Design review of a minibinder against an Exiguobacterium DUF4304 protein

An arginine on a loop of the target, the DUF4304 domain-containing protein from Exiguobacterium, marked one end of the binding site. The starting design, a 93-residue minibinder, met it with its N-terminal loop, through hydrogen bonding, packing and charge pairing. The binder's second and third helices covered a patch of aromatic and acidic target residues.

Target sequence: MRSIRFLYIFELNDVKENLMLSQQRKDMITILKREVVPYLRSQQFQGSFPHFRRLQSDQIDLITFQFNRHGGSFIIELAQASAAGFQTYWGEQITPQKMTAHDVDVDARRRLGSHSSYEDGIWFSYESAQSEQDYIRVAQQVIASFEQDVSHGAKK

Starting binder sequence: MSRWDWYDPDESEEEEELAERFDRIARRAGPRIRRVLHRIYEDYRVYLRRTGVKWSGGDGEEAWSFLQRVAAEKARRHGVDPEEVLRLLREVR

In silico complex, binder last:
Amino acid sequence: MRSIRFLYIFELNDVKENLMLSQQRKDMITILKREVVPYLRSQQFQGSFPHFRRLQSDQIDLITFQFNRHGGSFIIELAQASAAGFQTYWGEQITPQKMTAHDVDVDARRRLGSHSSYEDGIWFSYESAQSEQDYIRVAQQVIASFEQDVSHGAKK
Amino acid sequence: MSRWDWYDPDESEEEEELAERFDRIARRAGPRIRRVLHRIYEDYRVYLRRTGVKWSGGDGEEAWSFLQRVAAEKARRHGVDPEEVLRLLREVR
């Protein structure tokens, strides 16, 4: 369970710290499901955390939440594909109903807050959160960022 | 910076081991190759999840064949030496 990746990324080997980071992530996910997912539903996105999809007439908009394994932050992967379905880089055919942003070639995805796969986008940080309101503040940042996004934002 | 979490809530022990091996080789790579390794890892992880191929079990040859193909394509696309990338990836096998 305790993997070398904890040692690699943080260079720390503290079981208490790992448990604390795991609980923060759970709290953040709980609040995202409560505060952000209803917003995504209101924007016609379907699916379940962490993968969401919105079928348009000729395309499908894809969202995937991706968490920092060492805790404290997450990013949101965005992609678009043909509404007819998608063939993965390795040749698998995936139906629109089962597609996720991760099925799109990583070079063709982007992160919320960026315009290309080369850019980092917004790192939504909950590292300093100490109360439910702090997590809610992060969720509000997510919604605000979606509202301004050119392809996955609110319908005009 | 290695803050990105290649974490999936349903991650298995085999998937965790894969991430550990990629992390190990990524530490020894320069920034350009590290970025390419991240892109290879992302595609490989999704492939394994979707297909059920067991990279550490009886499907090792199939998994390695896919990894070589994706690695060559990503290295070429991003202007890095494919042989250097493949050399590092042999440690993931």

All structures and binding outcomes here were computed, and none was checked by experiment. Each candidate was made from, and compared with, the best design up to that point, called the reference.

The first candidate carried Y7E, in the binder's N-terminal loop, where the tyrosine had rested against target R25, F67 and R69. It came out ahead in the prediction and became the reference. The glutamate formed salt bridges with both arginines and a backbone hydrogen bond with F67, while binder W6 settled against target F67 and N68. An acid probably suited this positively charged spot better than a ring.

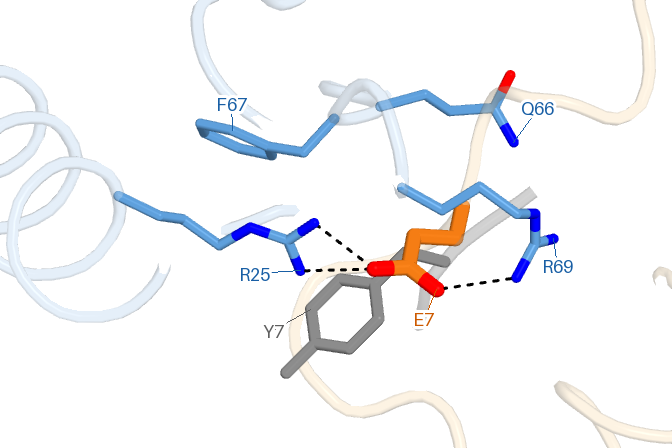
Y7E beside target R25, Q66, F67 and R69, with the old side chain in gray, the new one in orange and target residues in blue. Each close-up shows one of several predicted models, with close polar atoms joined by dashes; the text counts only contacts that most of the models share.

D8L replaced the next loop residue, an aspartate that lay against target H102 and hydrogen-bonded to it. Computed binding went up, and the replacement was kept. Leucine stayed against H102 without the hydrogen bond, suggesting that nonpolar contact was worth more here, perhaps because a carboxylate is costly to withdraw from water.

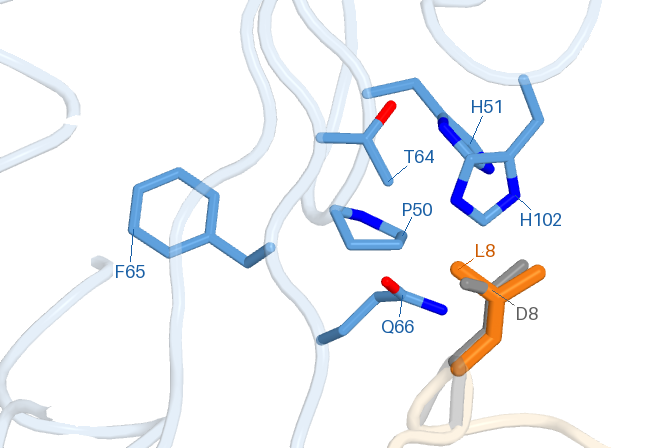
D8L with target P50, H51, T64, F65, Q66 and H102.

In the second helix, E42F replaced a glutamate that touched target V106 and formed a salt bridge with R109. This candidate fell far behind in the prediction. The phenylalanine lay against target Q66 instead, and the binder's loop lost hydrogen bonds to target R69 and H70. Giving up the charge pair was a likely cause.

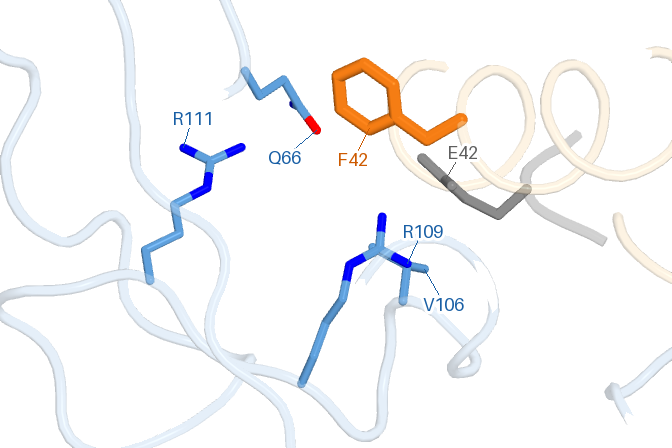
E42F with target Q66, V106, R109 and R111.

E7F exchanged the loop glutamate, which paired with target R25, bonded to the F67 backbone and leaned on R69. The replacement was predicted to be strongly deleterious. The backbone bond and the R69 contact both survived, which pointed to the missing salt bridge as the main cost.

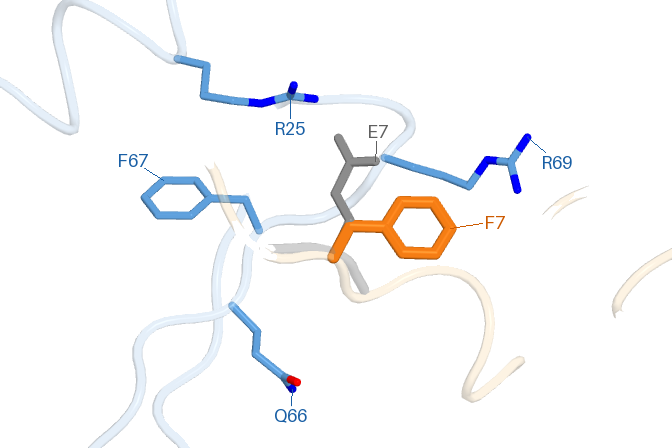
E7F with target R25, Q66, F67 and R69.

D5E lengthened a loop aspartate that made a backbone hydrogen bond with target R69 and both touched and hydrogen-bonded to H70. Computed binding stayed about level, and the reference kept D5. Glutamate preserved the backbone bond and the H70 contact but hydrogen-bonded to target N68 instead, apparently an even trade.

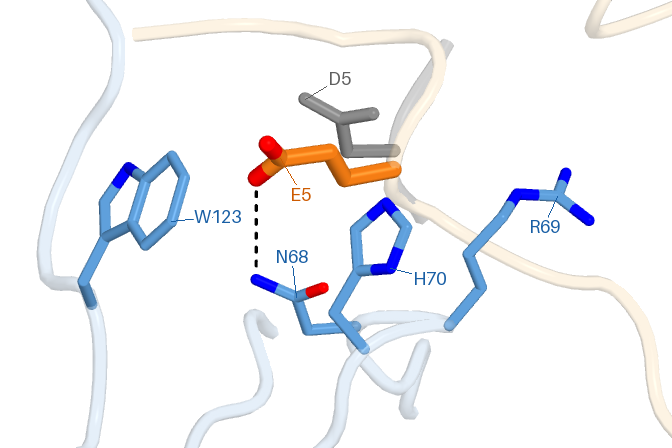
D5E with target N68, R69, H70 and W123.

One candidate combined I40V and E42F in the second helix with V70I in the third. Binder I40 had no persistent target contact, E42 engaged target V106 and R109, and V70 touched target Y89. The combination came out behind in the prediction. F42 lay against target Q66, H102, V106 and R109, while neither V40 nor I70 held a contact. The added packing may not have repaid the lost salt bridge, though the three effects could not be separated.

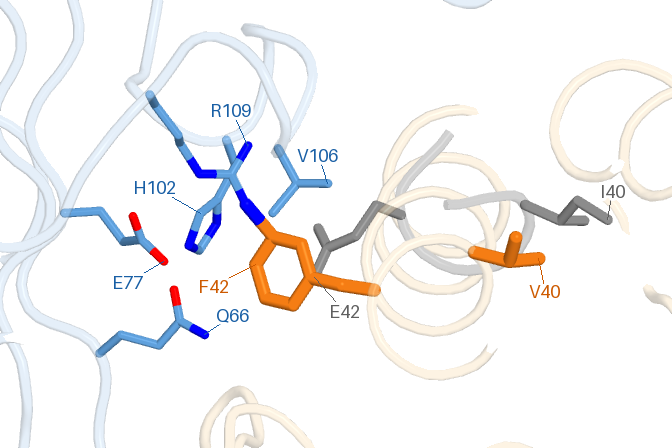
E42F and I40V with target Q66, E77, H102, V106 and R109.

R39Q, R45A and Y47G were made together in the second helix. R39 had paired with target D107 and touched V106 and Y118, R45 had sat near the similarly charged target R69, and Y47 had rested on target W90. Computed binding went down. Q39 kept only V106, A45 had no lasting contact, and G47 scarcely reached W90. Losing a salt bridge and an aromatic contact plausibly outweighed any relief of repulsion, but no single replacement could be blamed.

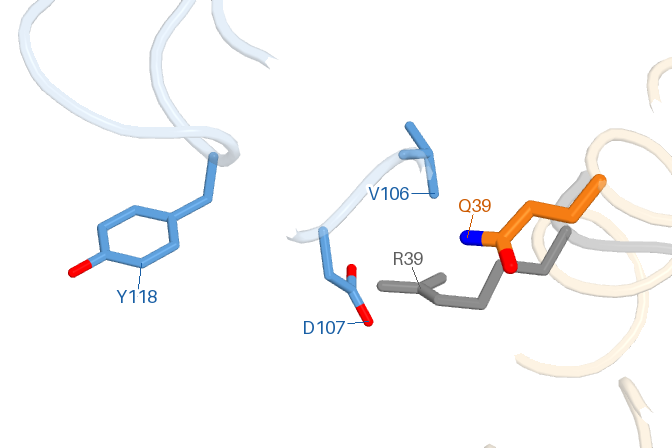
R39Q with target V106, D107 and Y118.

E7Y put the original tyrosine back in place of the glutamate that engaged target R25, F67 and R69. It was predicted to be deleterious. The tyrosine touched the same residues and kept the backbone bond to F67, so the glutamate's advantage seemed to lie in its charge.

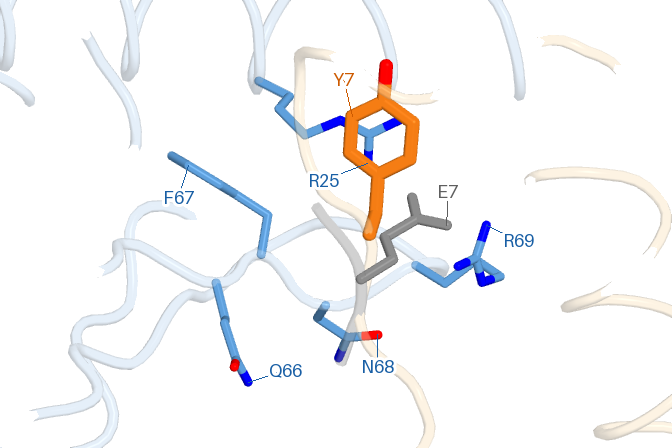
E7Y with target R25, Q66, F67, N68 and R69.

Y47V, made alone, replaced the second-helix tyrosine that lay against target W90. Computed binding dropped steeply. No reliable bound arrangement emerged, so there were no new contacts to interpret. A short, branched valine may have been unable to reach the tryptophan, and it is also less at home in a helix.

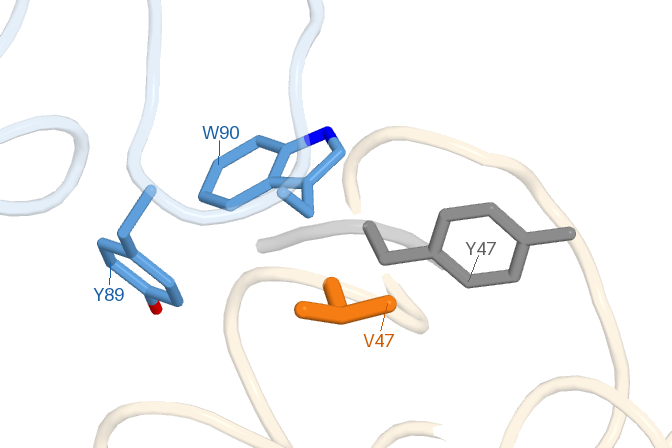
Y47V with target Y89 and W90.

Another candidate joined R3Y and D5L in the loop with V70R in the third helix. R3 had been near the like charge of target R111, D5 had bonded to target R69 and H70, and V70 had touched target Y89. It came out behind the reference in the prediction. R70 kept the Y89 contact and added a salt bridge to target D105, but Y3 only grazed target W123, and L5 only grazed N68 and R69. Binder M1, W4 and W6 also lost contacts, so a loosened loop may have outweighed the new charge pair.

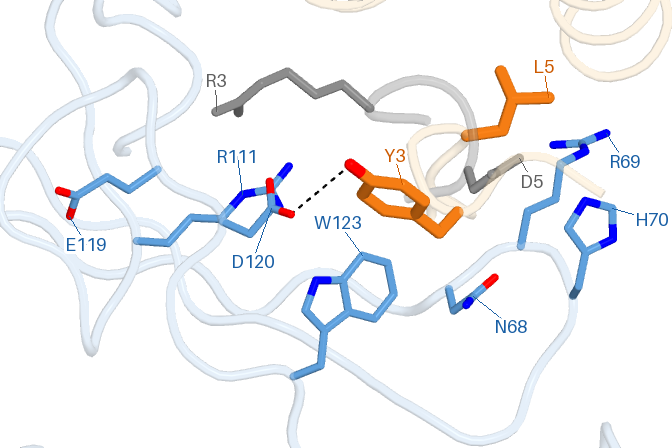
D5L and R3Y with target N68, R69, H70, R111, E119, D120 and W123.

E16A, R35K and V70I changed the first, second and third helices respectively. E16 had only brushed target R69, R35 had no regular partner on the target, and V70 had touched target Y89. The set was predicted to be beneficial, and all three replacements passed into the reference. A16 still only brushed R69, and neither K35 nor I70 held a target contact. The contacts did not explain the gain, and no one replacement could be credited.

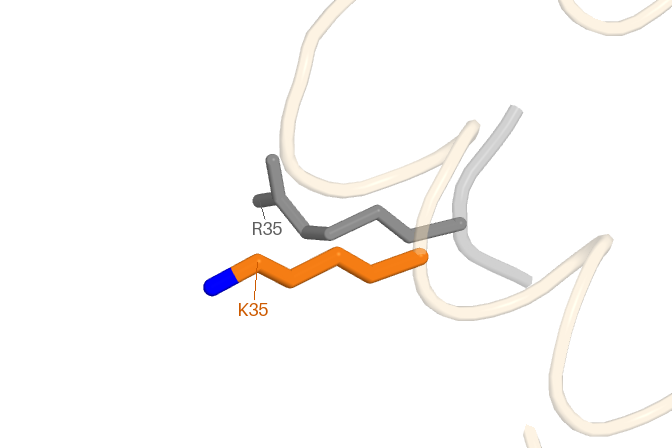
R35K, with no target residue near enough to be drawn.

On this new reference, E42F again replaced the glutamate that touched target V106 and paired with R109. Computed binding declined. The binder shifted on the target, and the ring made only glancing contact with Q66 and R109, consistent with the salt bridge having helped to position the helix.

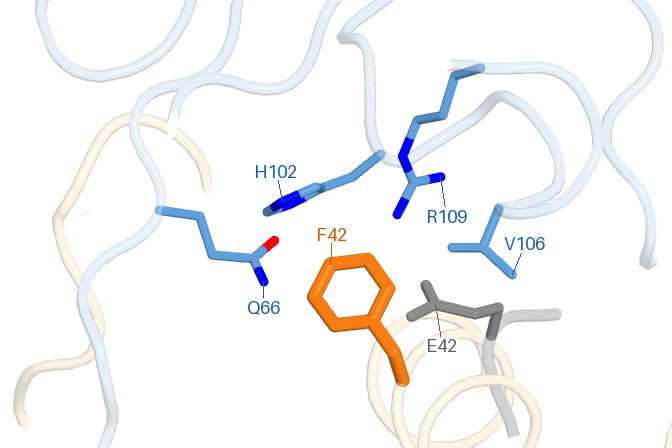
E42F with target Q66, H102, V106 and R109.

L8N replaced the loop leucine, which in this reference lay only lightly against target Q66 and H102. The candidate came out far behind in the prediction. Asparagine skimmed target H51, T64, F65, Q66 and H102, and binder P9 gained a contact with target F49. Such faint contacts hardly explained so large a loss, but with both aspartate and asparagine trailing leucine, the position appeared to prefer a nonpolar side chain.

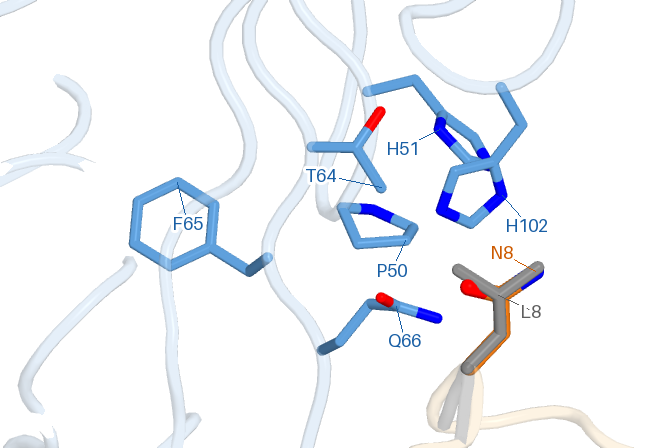
L8N with target P50, H51, T64, F65, Q66 and H102.

In the third helix, F66Y added a hydroxyl to a ring that sat against target Y89 and W90. This was predicted to be strongly deleterious. The tyrosine kept W90 but lost Y89, and binder W4 lost its backbone hydrogen bond to target R69. The hydroxyl may have been hard to accommodate among the aromatic rings.

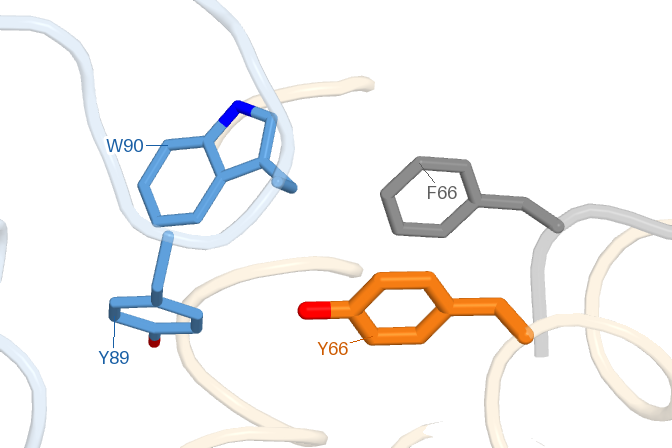
F66Y with target Y89 and W90.

E7F was also made on this reference, where the glutamate still paired with target R25 and contacted F67 and R69. Computed binding went down sharply. The ring spread over target R25, F67, N68 and R69 with the backbone bond intact, while binder W4 and W6 lost contacts. Broader packing apparently could not stand in for the negative charge.

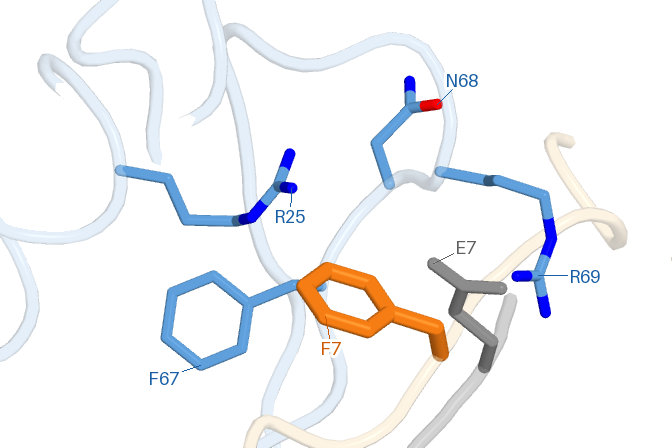
E7F with target R25, F67, N68 and R69.

D5W put a bulky ring in place of the loop aspartate that bonded to the backbone of target R69 and touched H70. It was predicted to be roughly neutral and was not carried forward. The tryptophan kept the backbone bond and lay against R69, with contacts both gained and lost elsewhere. Glutamate had also kept that bond, whereas leucine, in its combined candidate, had not, so the backbone probably mattered more here than the side chain.

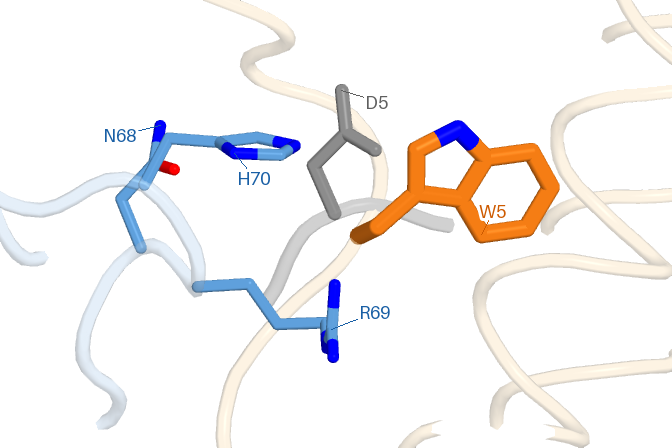
D5W with target N68, R69 and H70.

A29K, in a binder loop, was combined with H38F and E42F in the second helix. Neither A29 nor H38 had a lasting target contact, while E42 engaged target V106 and R109. The prediction put this candidate far behind. K29 stayed clear of the target, F38 just reached R111, and F42 lay against Q66, H102, V106 and R109. The lost salt bridge was again a plausible cause, although the other replacements may have contributed.

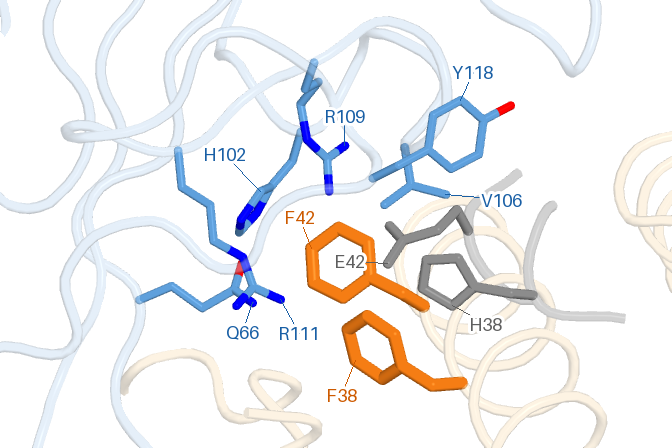
E42F and H38F with target Q66, H102, V106, R109, R111 and Y118.

The best design overall carried Y7E, D8L, E16A, R35K and V70I. It came out far ahead of the starting design in the prediction, and its interface was modelled with confidence.

Final binder sequence: MSRWDWELPDESEEEAELAERFDRIARRAGPRIRKVLHRIYEDYRVYLRRTGVKWSGGDGEEAWSFLQRIAAEKARRHGVDPEEVLRLLREVR

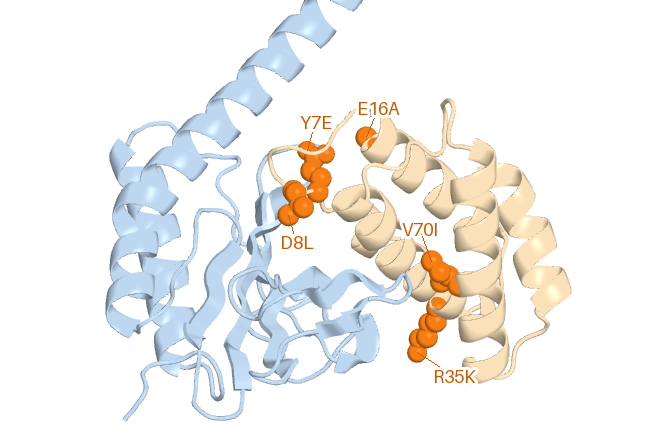
The whole final complex, with the target in pale blue, the binder in pale orange and the side chains that differ from the start as orange spheres.

Along the binder's N-terminal loop, the predictions favored backbone hydrogen bonds to target F67 and R69, a glutamate at position 7 to pair with target R25, and a nonpolar residue such as leucine at position 8. Binder W6 lay across target Q66 to N68, S73 to I75 and W123, although no replacement tested its importance. Position 5 accepted glutamate or tryptophan with its backbone bond intact.

On the helices, the predictions favored a glutamate at binder position 42, facing target R109, and aromatic residues against target Y89 and W90, namely tyrosine at 47 and phenylalanine at 66. Binder R39, R50, K74 and R77 supplied positive charge opposite target D103, D105 and D107, but none was tested alone. The choices to avoid, by the same predictions, were an aromatic ring in place of the glutamate at 7 or 42, a small polar residue at 8, a short side chain at 47 and an added hydroxyl at 66.